The target is a ferrous iron transporter FeoA-like domain-containing protein from Clostridia.

Target sequence: MKNHIIKEYKPTLLNDINSGEIVKVKEIMGGRNCRNKLMEIGILEGTPIRVLSNSGGPLIVMVGNSRFALGHGMAQKIAVV

Starting antibody Fv, with heavy (HC) and light (LC) chains each numbered sequentially: VH: EVQLVESGGGLVQPGGSLRLSCAASGFTLRYYPIHWVRQAPGKGLEWVASIFAVLSETSYADSVKGRFTISADTSKNTAYLQMNSLRAEDTAVYYCARQAYDDEIHRLDEGAFDYWGQGTLVTVSS VL: DIQMTQSPSSLSASVGDRVTITCRASQSVFNDLAWYQQKPGKAPKLLIYSFNKLQSGVPSRFSGSRSGTDFTLTISSLQPEDFATYYCQQGRDGETGPTFGQGTKVEIK

Modelled complex:
């Protein structure tokens, strides 16, 4: 019975995306300060993000033509598709 | 405490080789860009090379391309500079330095160096 | 290549003086400029990053500012420990790597 609830939804987080993948921002689940910091670097709903590295340290991502290190606390606040 | 310790400097003849080491402690070297910066006696600072081990990225100043190779052994938390075909103008104190970044969000295209080693002297002389 | 030109090459000043050092970039470096202090026989020490942000542990008498491609390090009231050589550094140019100014030596009058 439970194995038929595979579509009961929890968001995929940027923190969980493997190195080399490209995702899009679905939702930013942080407060106003978090949203403002992400917006300053161009991360909004719909923004494509390439994960360059997720290998135990900070996530290294590409947004547009710029590279960023994101701490896991920040990456956990970004839902992606 | 964050610390960088260079070693391997010395006296070498022109055309010779040396390998410098940069042993890091207090942080995981793989996750930070590491740079070599040199300073000839009585002169200013000159960037030489960098490695960002987590992305397998390296870059070199034009003055050393083809002669120097930067590498890292992440299991030893150590970066290296292999210097070949040495010339008199390579005589300098060689520093390794860590590129700073914030734990939360950091733009990696901003390259300030927050920790430096003590330096190791390389003298290229006949 | 982004060339960083510091002026002056050297200056003499007294304790208590206001000191200003200028660094000009040959093209835009955005906000990606750092200032370092170096004393003889020692490694450089980061003072300021992102042109105007003070590194932890650096006294507030140090400040940085920008006008276009001209960057300025100011020491508001020079102290005995501030006699040193100062370097500016543009951040990481994607093609050529970081570059430094030639340095400014601050000496006792």
């Amino acid at each position: 019975m439970k194995n038929h609830i595979i579509k009961e939804y929890k968001p995929t987080l940027l923190n969980d995306i493997n190195s080399g993948e490209i995702v899009k921002v679905k939702e930013i689940m942080g407060g106003r300060n978090c949203r403002n910091k992400l917006m300053e670097i161009g991360i909004l709903e719909g923004t494509p993000i390439r994960v360059l590295s997720n290998s135990g340290g900070p996530l290294i991502v590409m947004v547009g033509n710029s590279r960023f290190a994101l701490g896991h606390g920040m990456a956990q606040k970004i839902a992606v598709v | 405490e964050v610390q960088l310790v260079e070693s391997g400097g010395g006296l070498v003849q022109p055309g010779g080789s040396l390998r410098l080491s940069c042993a890091a402690s207090g942080f995981t070297l793989r996750y930070y860009p590491i740079h070599w910066v040199r300073q000839a006696p009585g002169k200013g600072l000159e960037w030489v090379a960098s490695i960002f081990a987590v992305l397998s990225e390296t870059s070199y100043a034009d003055s050393v391309k083809g002669r120097f190779t930067i590498s890292a052994d992440t299991s030893k938390n150590t970066a290296y500079l292999q210097m070949n075909s040495l010339r008199a103008e390579d005589t300098a104190v060689y520093y390794c330095a860590r590129q700073a970044y914030d734990d939360e969000i950091h733009r990696l295209d901003e390259g300030a160096f927050d920790y430096w080693g003590q330096g190791t002297l390389v003298t290229v002389s006949s | 290549d982004i060339q960083m030109t510091q002026s002056p090459s050297s200056l003499s000043a007294s304790v208590g003086d206001r000191v200003t050092i200028t660094c000009r970039a040959s093209q835009s470096v955005f906000n990606d400029l750092a200032w370092y202090q170096q004393k003889p026989g020692k490694a450089p020490k980061l003072l300021i990053y992102s042109f105007n942000k003070l590194q932890s542990g650096v006294p507030s008498r140090f400040s940085g500012s920008r006008s276009g491609t001209d960057f300025t390090l100011t020491i508001s009231s020079l102290q005995p420990e501030d006699f040193a050589t100062y370097y500016c550094q543009q951040g990481r140019d994607g093609e050529t790597g970081p570059t430094f100014g030639q340095g400014t030596k601050v000496e006792i009058k």

Every structure and binding outcome here comes from computation, not experiment.

## Candidate 1

With HC Y31L + F52Y + E104Q, predicted binding gets worse. HC Leu31 loses the tyrosine's hydrogen bonds to the target's Ser55 and Gly57 backbone, and HC Tyr52 only grazes target Ile60. HC Gln104 reduces a salt bridge with target Lys37 to a hydrogen bond. Any of these could contribute, and the starting design remains the incumbent.

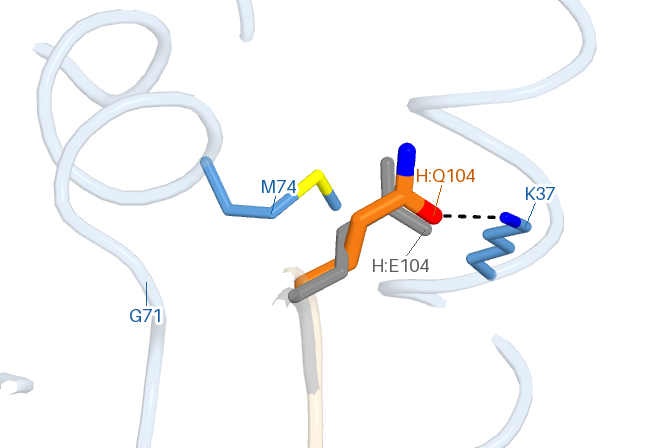
HC E104Q beside target Lys37, Gly71 and Met74, with the old side chain gray, the new one orange and target residues blue. The close-ups each come from a single predicted structure, whose polar contacts are dashed; a bond that most other predictions lack is treated as absent in the text.

## Candidate 2

The HC R30S + I105Y + D109Y variant is modelled as a much weaker binder. HC Ile105 sits against the target's Lys37, Leu38, Ile41, Leu70 and Met74. Tyrosine gains a hydrogen bond to Glu40 but leaves Leu38, Leu70 and Met74, and neighbouring HC Glu104 loses its salt bridge. The ring may be too bulky here, though the other two changes also remove light contacts.

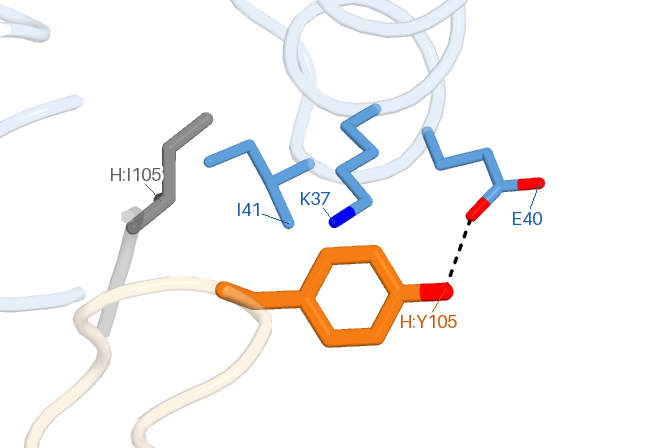
HC I105Y near target Lys37, Glu40 and Ile41, with the old binder laid onto the new pose.

## Candidate 3

Predicted binding with HC V54G + LC D93G worsens sharply, and no reliable pose emerges. HC Val54 only brushes target Ser53, Ser55 and Ile60, while LC Asp93 makes no lasting contact, so the contacts explain little.

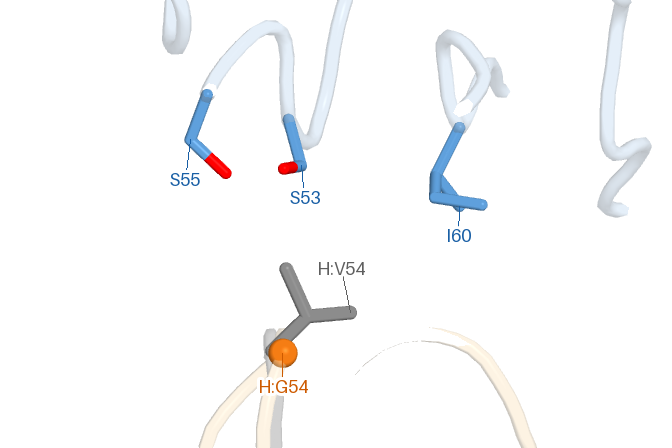
HC V54G laid onto the earlier pose, near target Ser53, Ser55 and Ile60.

## Candidate 4

Introduced together, HC F52W + E57D + Y101Q severely compromise predicted affinity, leaving the binding mode uncertain. In the incumbent, HC Phe52 rests on target Ile60, HC Glu57 pairs with Arg67, and HC Tyr101 covers Pro58 and Ala69. With all three altered, I can't apportion the loss.

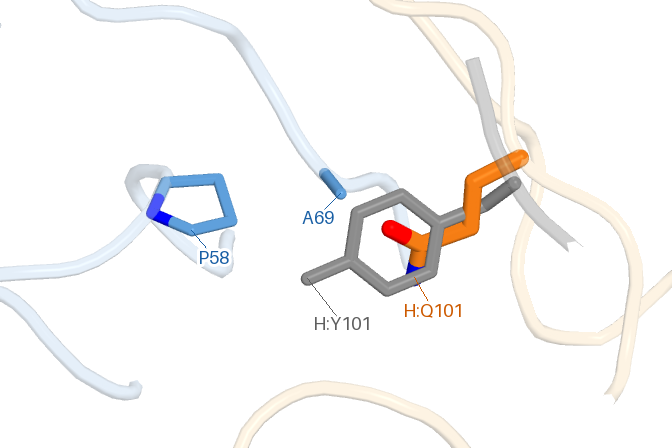
HC Y101Q with target Pro58 and Ala69.

## Candidate 5

When it comes to HC F52L + D109E + LC R92D, predicted binding gets far worse, again without a trustworthy pose. Replacing HC Phe52 may disturb the packing against target Ile60. But HC Asp109 also skims target residues 65 to 67, and the LC charge reversal could act indirectly.

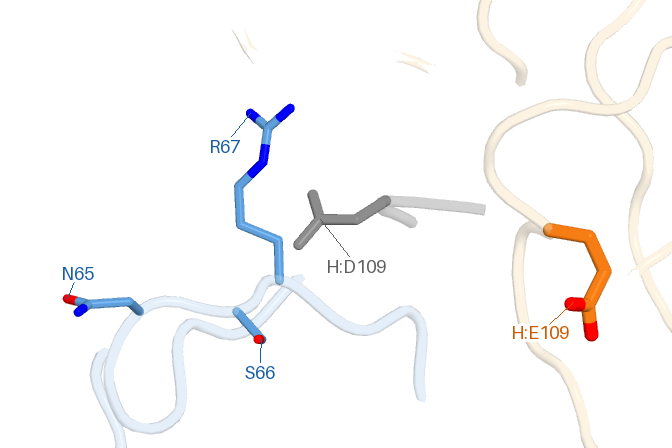
HC D109E laid onto the earlier pose, near target Asn65, Ser66 and Arg67.

## Candidate 6

The HC E104M variant looks weaker in the model. Methionine keeps the backbone hydrogen bond to target Gly71 and the packing against Met74, but cannot form the salt bridge to Lys37. This single change suggests that the negative charge itself matters.

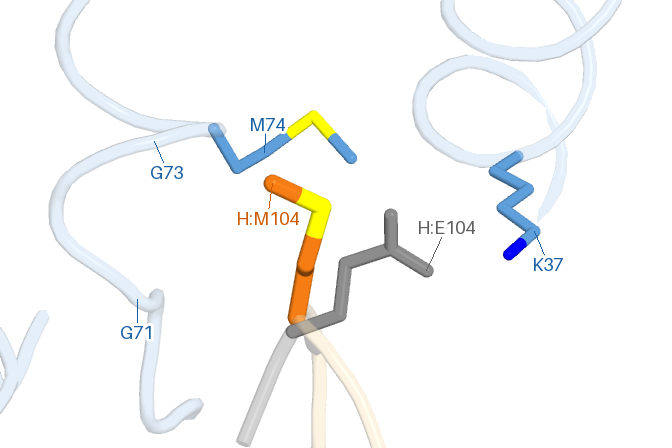
HC E104M among target Lys37, Gly71, Gly73 and Met74.

## Candidate 7

Computed binding with HC V54G alone worsens greatly, with no dependable pose. This change is therefore enough to account for candidate 3. Since the valine hardly touches the target, I suspect it supports the shape of CDR-H2, which glycine would loosen.

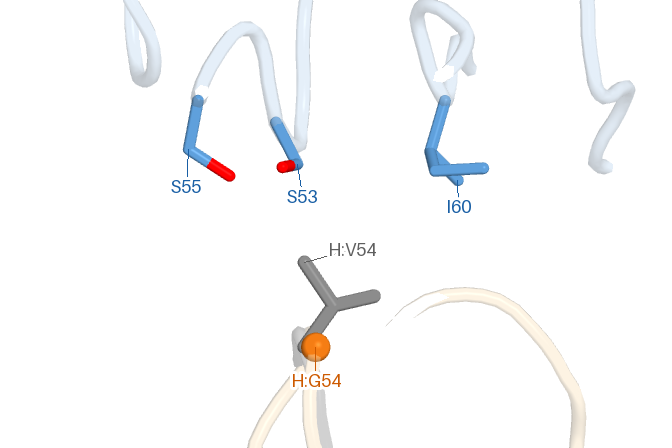
HC V54G alone, laid onto the earlier pose beside target Ser53, Ser55 and Ile60.

## Candidate 8

HC R107S + D109Q leave predicted affinity badly compromised and the pose unresolved. HC Arg107 hydrogen-bonds to target Ser66 and lies against Phe68. Serine may be too small to cover that ring, although the lost charge at HC 109 confounds the reading.

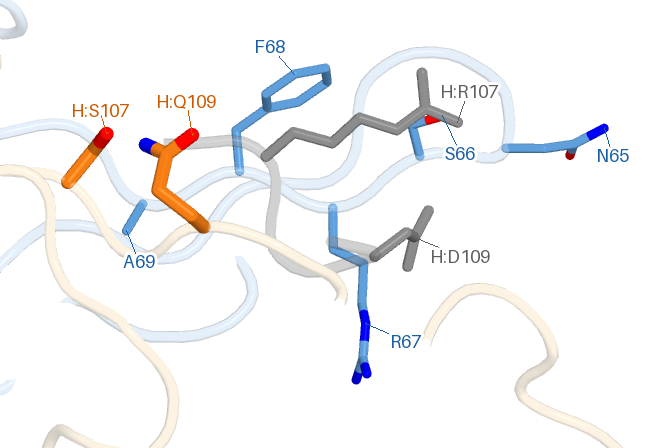
HC R107S + D109Q laid onto the earlier pose, along target Asn65 to Ala69.

## Candidate 9

With HC L55G, predicted binding gets much worse, and the model cannot place the antibody with confidence. HC Leu55 meets the target's Leu52 and Ile60. Glycine presumably costs both that hydrophobic contact and some rigidity in CDR-H2.

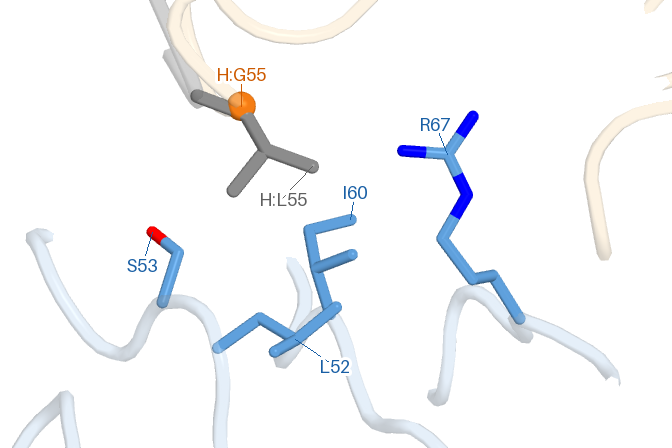
HC L55G laid onto the earlier pose, near target Leu52, Ser53, Ile60 and Arg67.

## Candidate 10

Modelled with the target, the HC E57D + D103Q variant is a far weaker binder. HC Asp57 still pairs with target Arg67, and HC Gln103 gains a backbone hydrogen bond to Gly71. Next door, however, HC Glu104 loses both Lys37 and Met74, which suggests an unfavorable shift in CDR-H3.

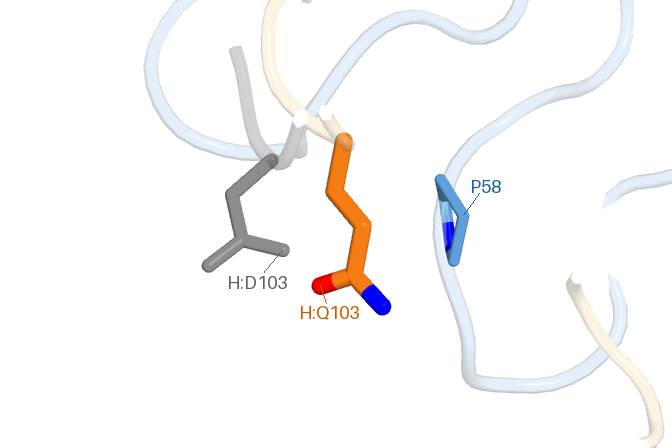
HC D103Q near target Pro58.

## Candidate 11

Predicted binding with HC R30L + L108M worsens. HC Met108 keeps the backbone hydrogen bond to target Arg67 and packs along Arg67 to Ala69, but loses Ile60. Branched leucine may fill this spot better, though HC Leu30 also gives up a faint contact with target Ser55.

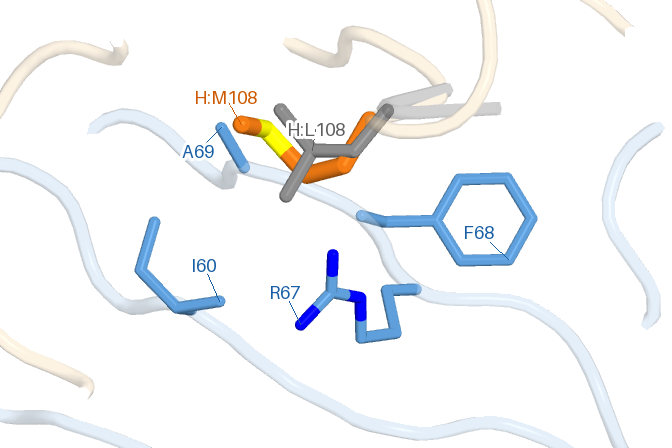
HC L108M with target Ile60, Arg67, Phe68 and Ala69.

## Candidate 12

Introduced into the binder, HC H106T + R107L improve predicted affinity, and this becomes the incumbent. HC Thr106 preserves the backbone hydrogen bond to target Ala69. HC Leu107 gives up Ser66 but stays on Phe68, while HC Ile105 slips off Leu38. The contacts show no obvious gain. Threonine may favor an extended backbone and leucine may suit the aromatic ring, but neither is tested alone.

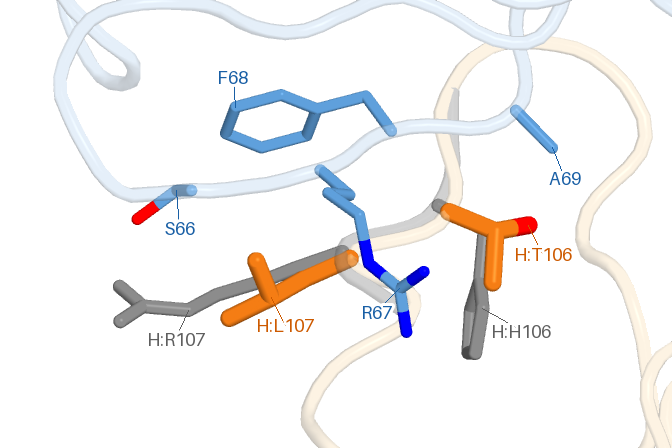
HC H106T + R107L along target Ser66 to Ala69.

## Candidate 13

As for HC Y31H, predicted binding gets better, and the change joins the incumbent. Tyrosine hydrogen-bonds to the target's Ser55 backbone and spreads over Gly56 to Pro58, whereas histidine bonds to the Gly57 backbone and packs only there. A smaller polar ring may fit this glycine-rich loop more comfortably.

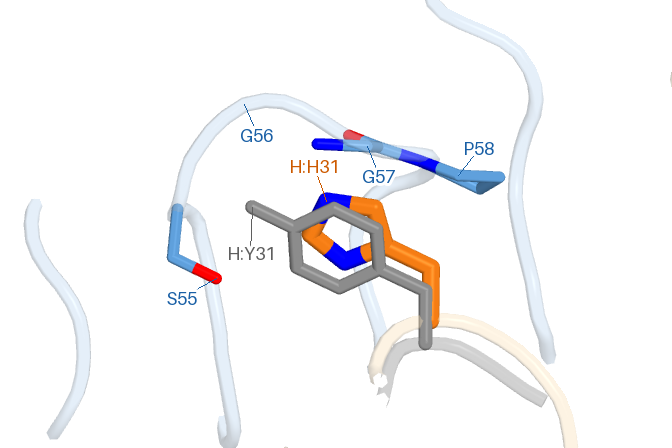
HC Y31H against target Ser55, Gly56, Gly57 and Pro58.

## Candidate 14

The HC Y101I + I105R variant is computed to be a much weaker binder. HC Ile101 keeps target Ala69 but not Pro58. HC Arg105 makes no stable contact, and HC Glu104 loses Gly71 and Met74. A positive charge seems ill suited to a hydrophobic patch bordered by target Lys37, and a few new contacts elsewhere do not compensate.

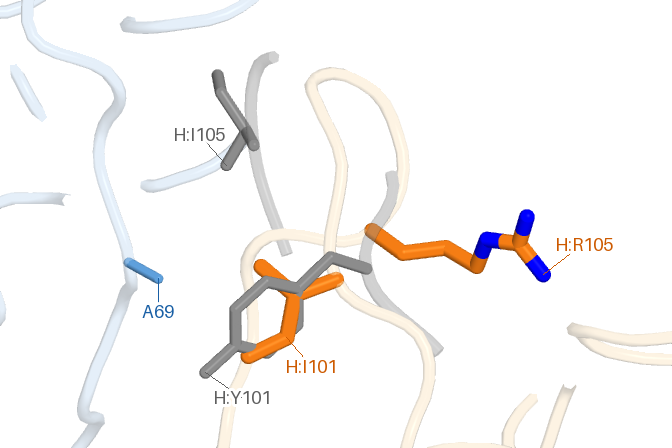
HC Y101I + I105R near target Ala69, with the old binder laid onto the new pose.

## Candidate 15

Modelled binding with HC T106A + L107V + D109S worsens markedly. The backbone bond to target Ala69 and the packing on Phe68 survive with smaller side chains. In this incumbent, HC Asp109 makes a salt bridge and a hydrogen bond with target Arg67, and serine loses both. That loss, thinner packing or a looser loop could each contribute.

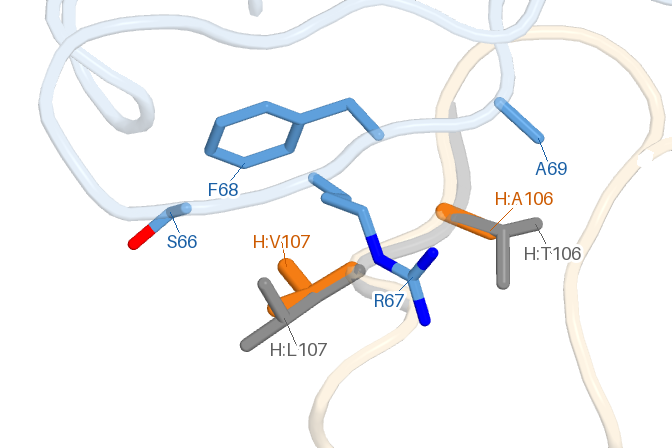
HC T106A + L107V along target Ser66 to Ala69.

## Candidate 16

Together, HC A100R + Y101I + LC G91S improve predicted affinity, giving a new incumbent. Neither HC Arg100 nor LC Ser91 steadily touches the target, and HC Ile101 contacts only Ala69. The gains appear elsewhere: HC Arg30 bonds to the target's Ser55 backbone, HC His31 reaches Pro58, and HC Ile105 regains Leu38, although HC Asp109 loses its salt bridge. I read this as a resettling of the loops that no one change can claim. It also points to I105R as the likelier problem in candidate 14.

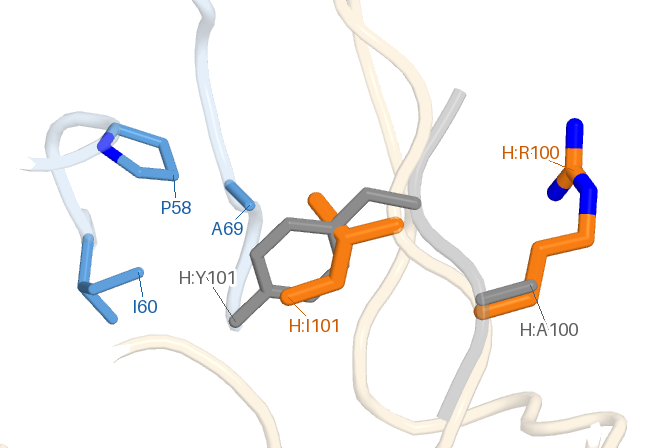
HC A100R + Y101I near target Pro58, Ile60 and Ala69.

## Candidate 17

With HC E57D, predicted binding stays about where it was, and the incumbent stands. The shorter acid still forms the salt bridge to target Arg67, so either length appears to serve.

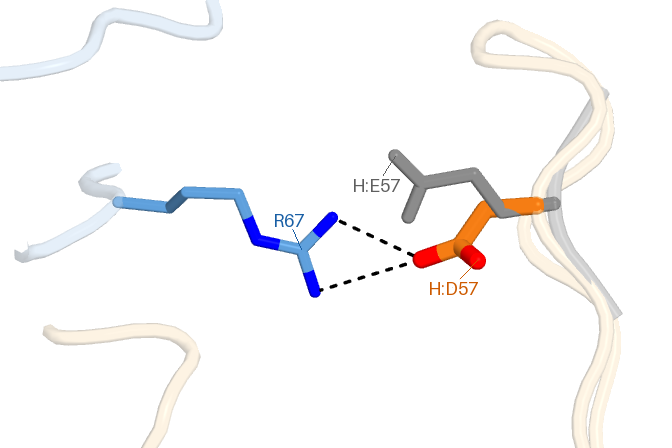
HC E57D beside target Arg67.

## Candidate 18

The HC E57L + E104I + I105F variant is predicted to be a far weaker binder. Removing the two acids abolishes their salt bridges to target Arg67 and Lys37. HC Phe105 misses Leu38, and neither it nor HC Ile104 reaches Met74. Added hydrophobicity apparently cannot replace charge pairing and fit.

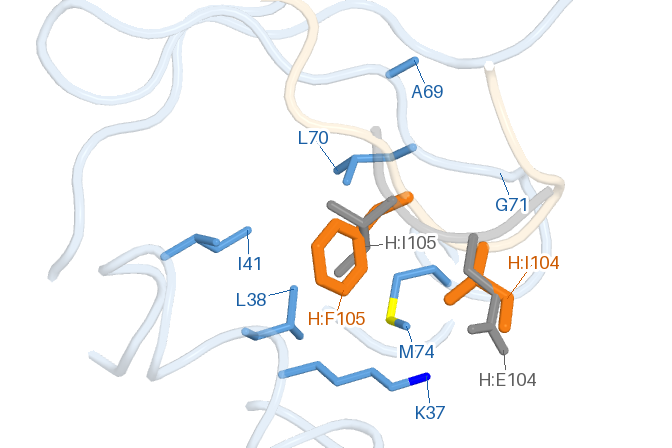
HC E104I + I105F among target Lys37, Leu38, Ile41, Ala69 to Gly71 and Met74.

## What the target wants

The best design is candidate 16, carrying HC Y31H + A100R + Y101I + H106T + R107L + LC G91S. It has a confidently modelled interface and is predicted to bind far better than the starting design.

Final sequence: VH: EVQLVESGGGLVQPGGSLRLSCAASGFTLRHYPIHWVRQAPGKGLEWVASIFAVLSETSYADSVKGRFTISADTSKNTAYLQMNSLRAEDTAVYYCARQRIDDEITLLDEGAFDYWGQGTLVTVSS VL: DIQMTQSPSSLSASVGDRVTITCRASQSVFNDLAWYQQKPGKAPKLLIYSFNKLQSGVPSRFSGSRSGTDFTLTISSLQPEDFATYYCQQSRDGETGPTFGQGTKVEIK

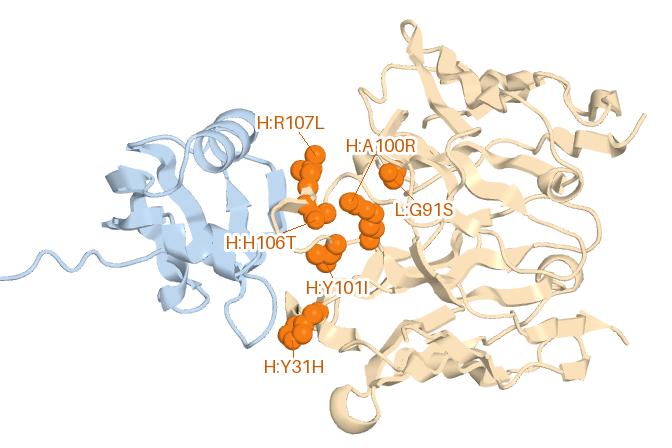
The final complex, with the target pale blue, the binder pale orange and the changed side chains as orange spheres.

The predictions favor an interface carried by the heavy chain, chiefly CDR-H3. HC 104, 106 and 108 make backbone hydrogen bonds to target Gly71, Ala69 and Arg67. Between and beside these, the preferred side chains are aliphatic: HC Ile105 in the patch around target Leu38, Ile41, Leu70 and Met74, HC Leu107 on Phe68, and HC Leu108 reaching Ile60.

They also favor two acids, glutamate at HC 104 for target Lys37 and either glutamate or aspartate at HC 57 for Arg67. HC Phe52 and Leu55 cover the target's Ile60 and Leu52, while HC Arg30 and His31 offer hydrogen bonds to its Ser55 to Pro58 loop.

The clearest things to avoid, each tested alone, are glycine at HC 54 or 55 and an uncharged replacement such as methionine at HC 104. Aromatic or charged residues at HC 105, small ones at HC 107, and replacements for HC Phe52 or Asp109 also fare poorly in the predictions, though only in combination with other changes.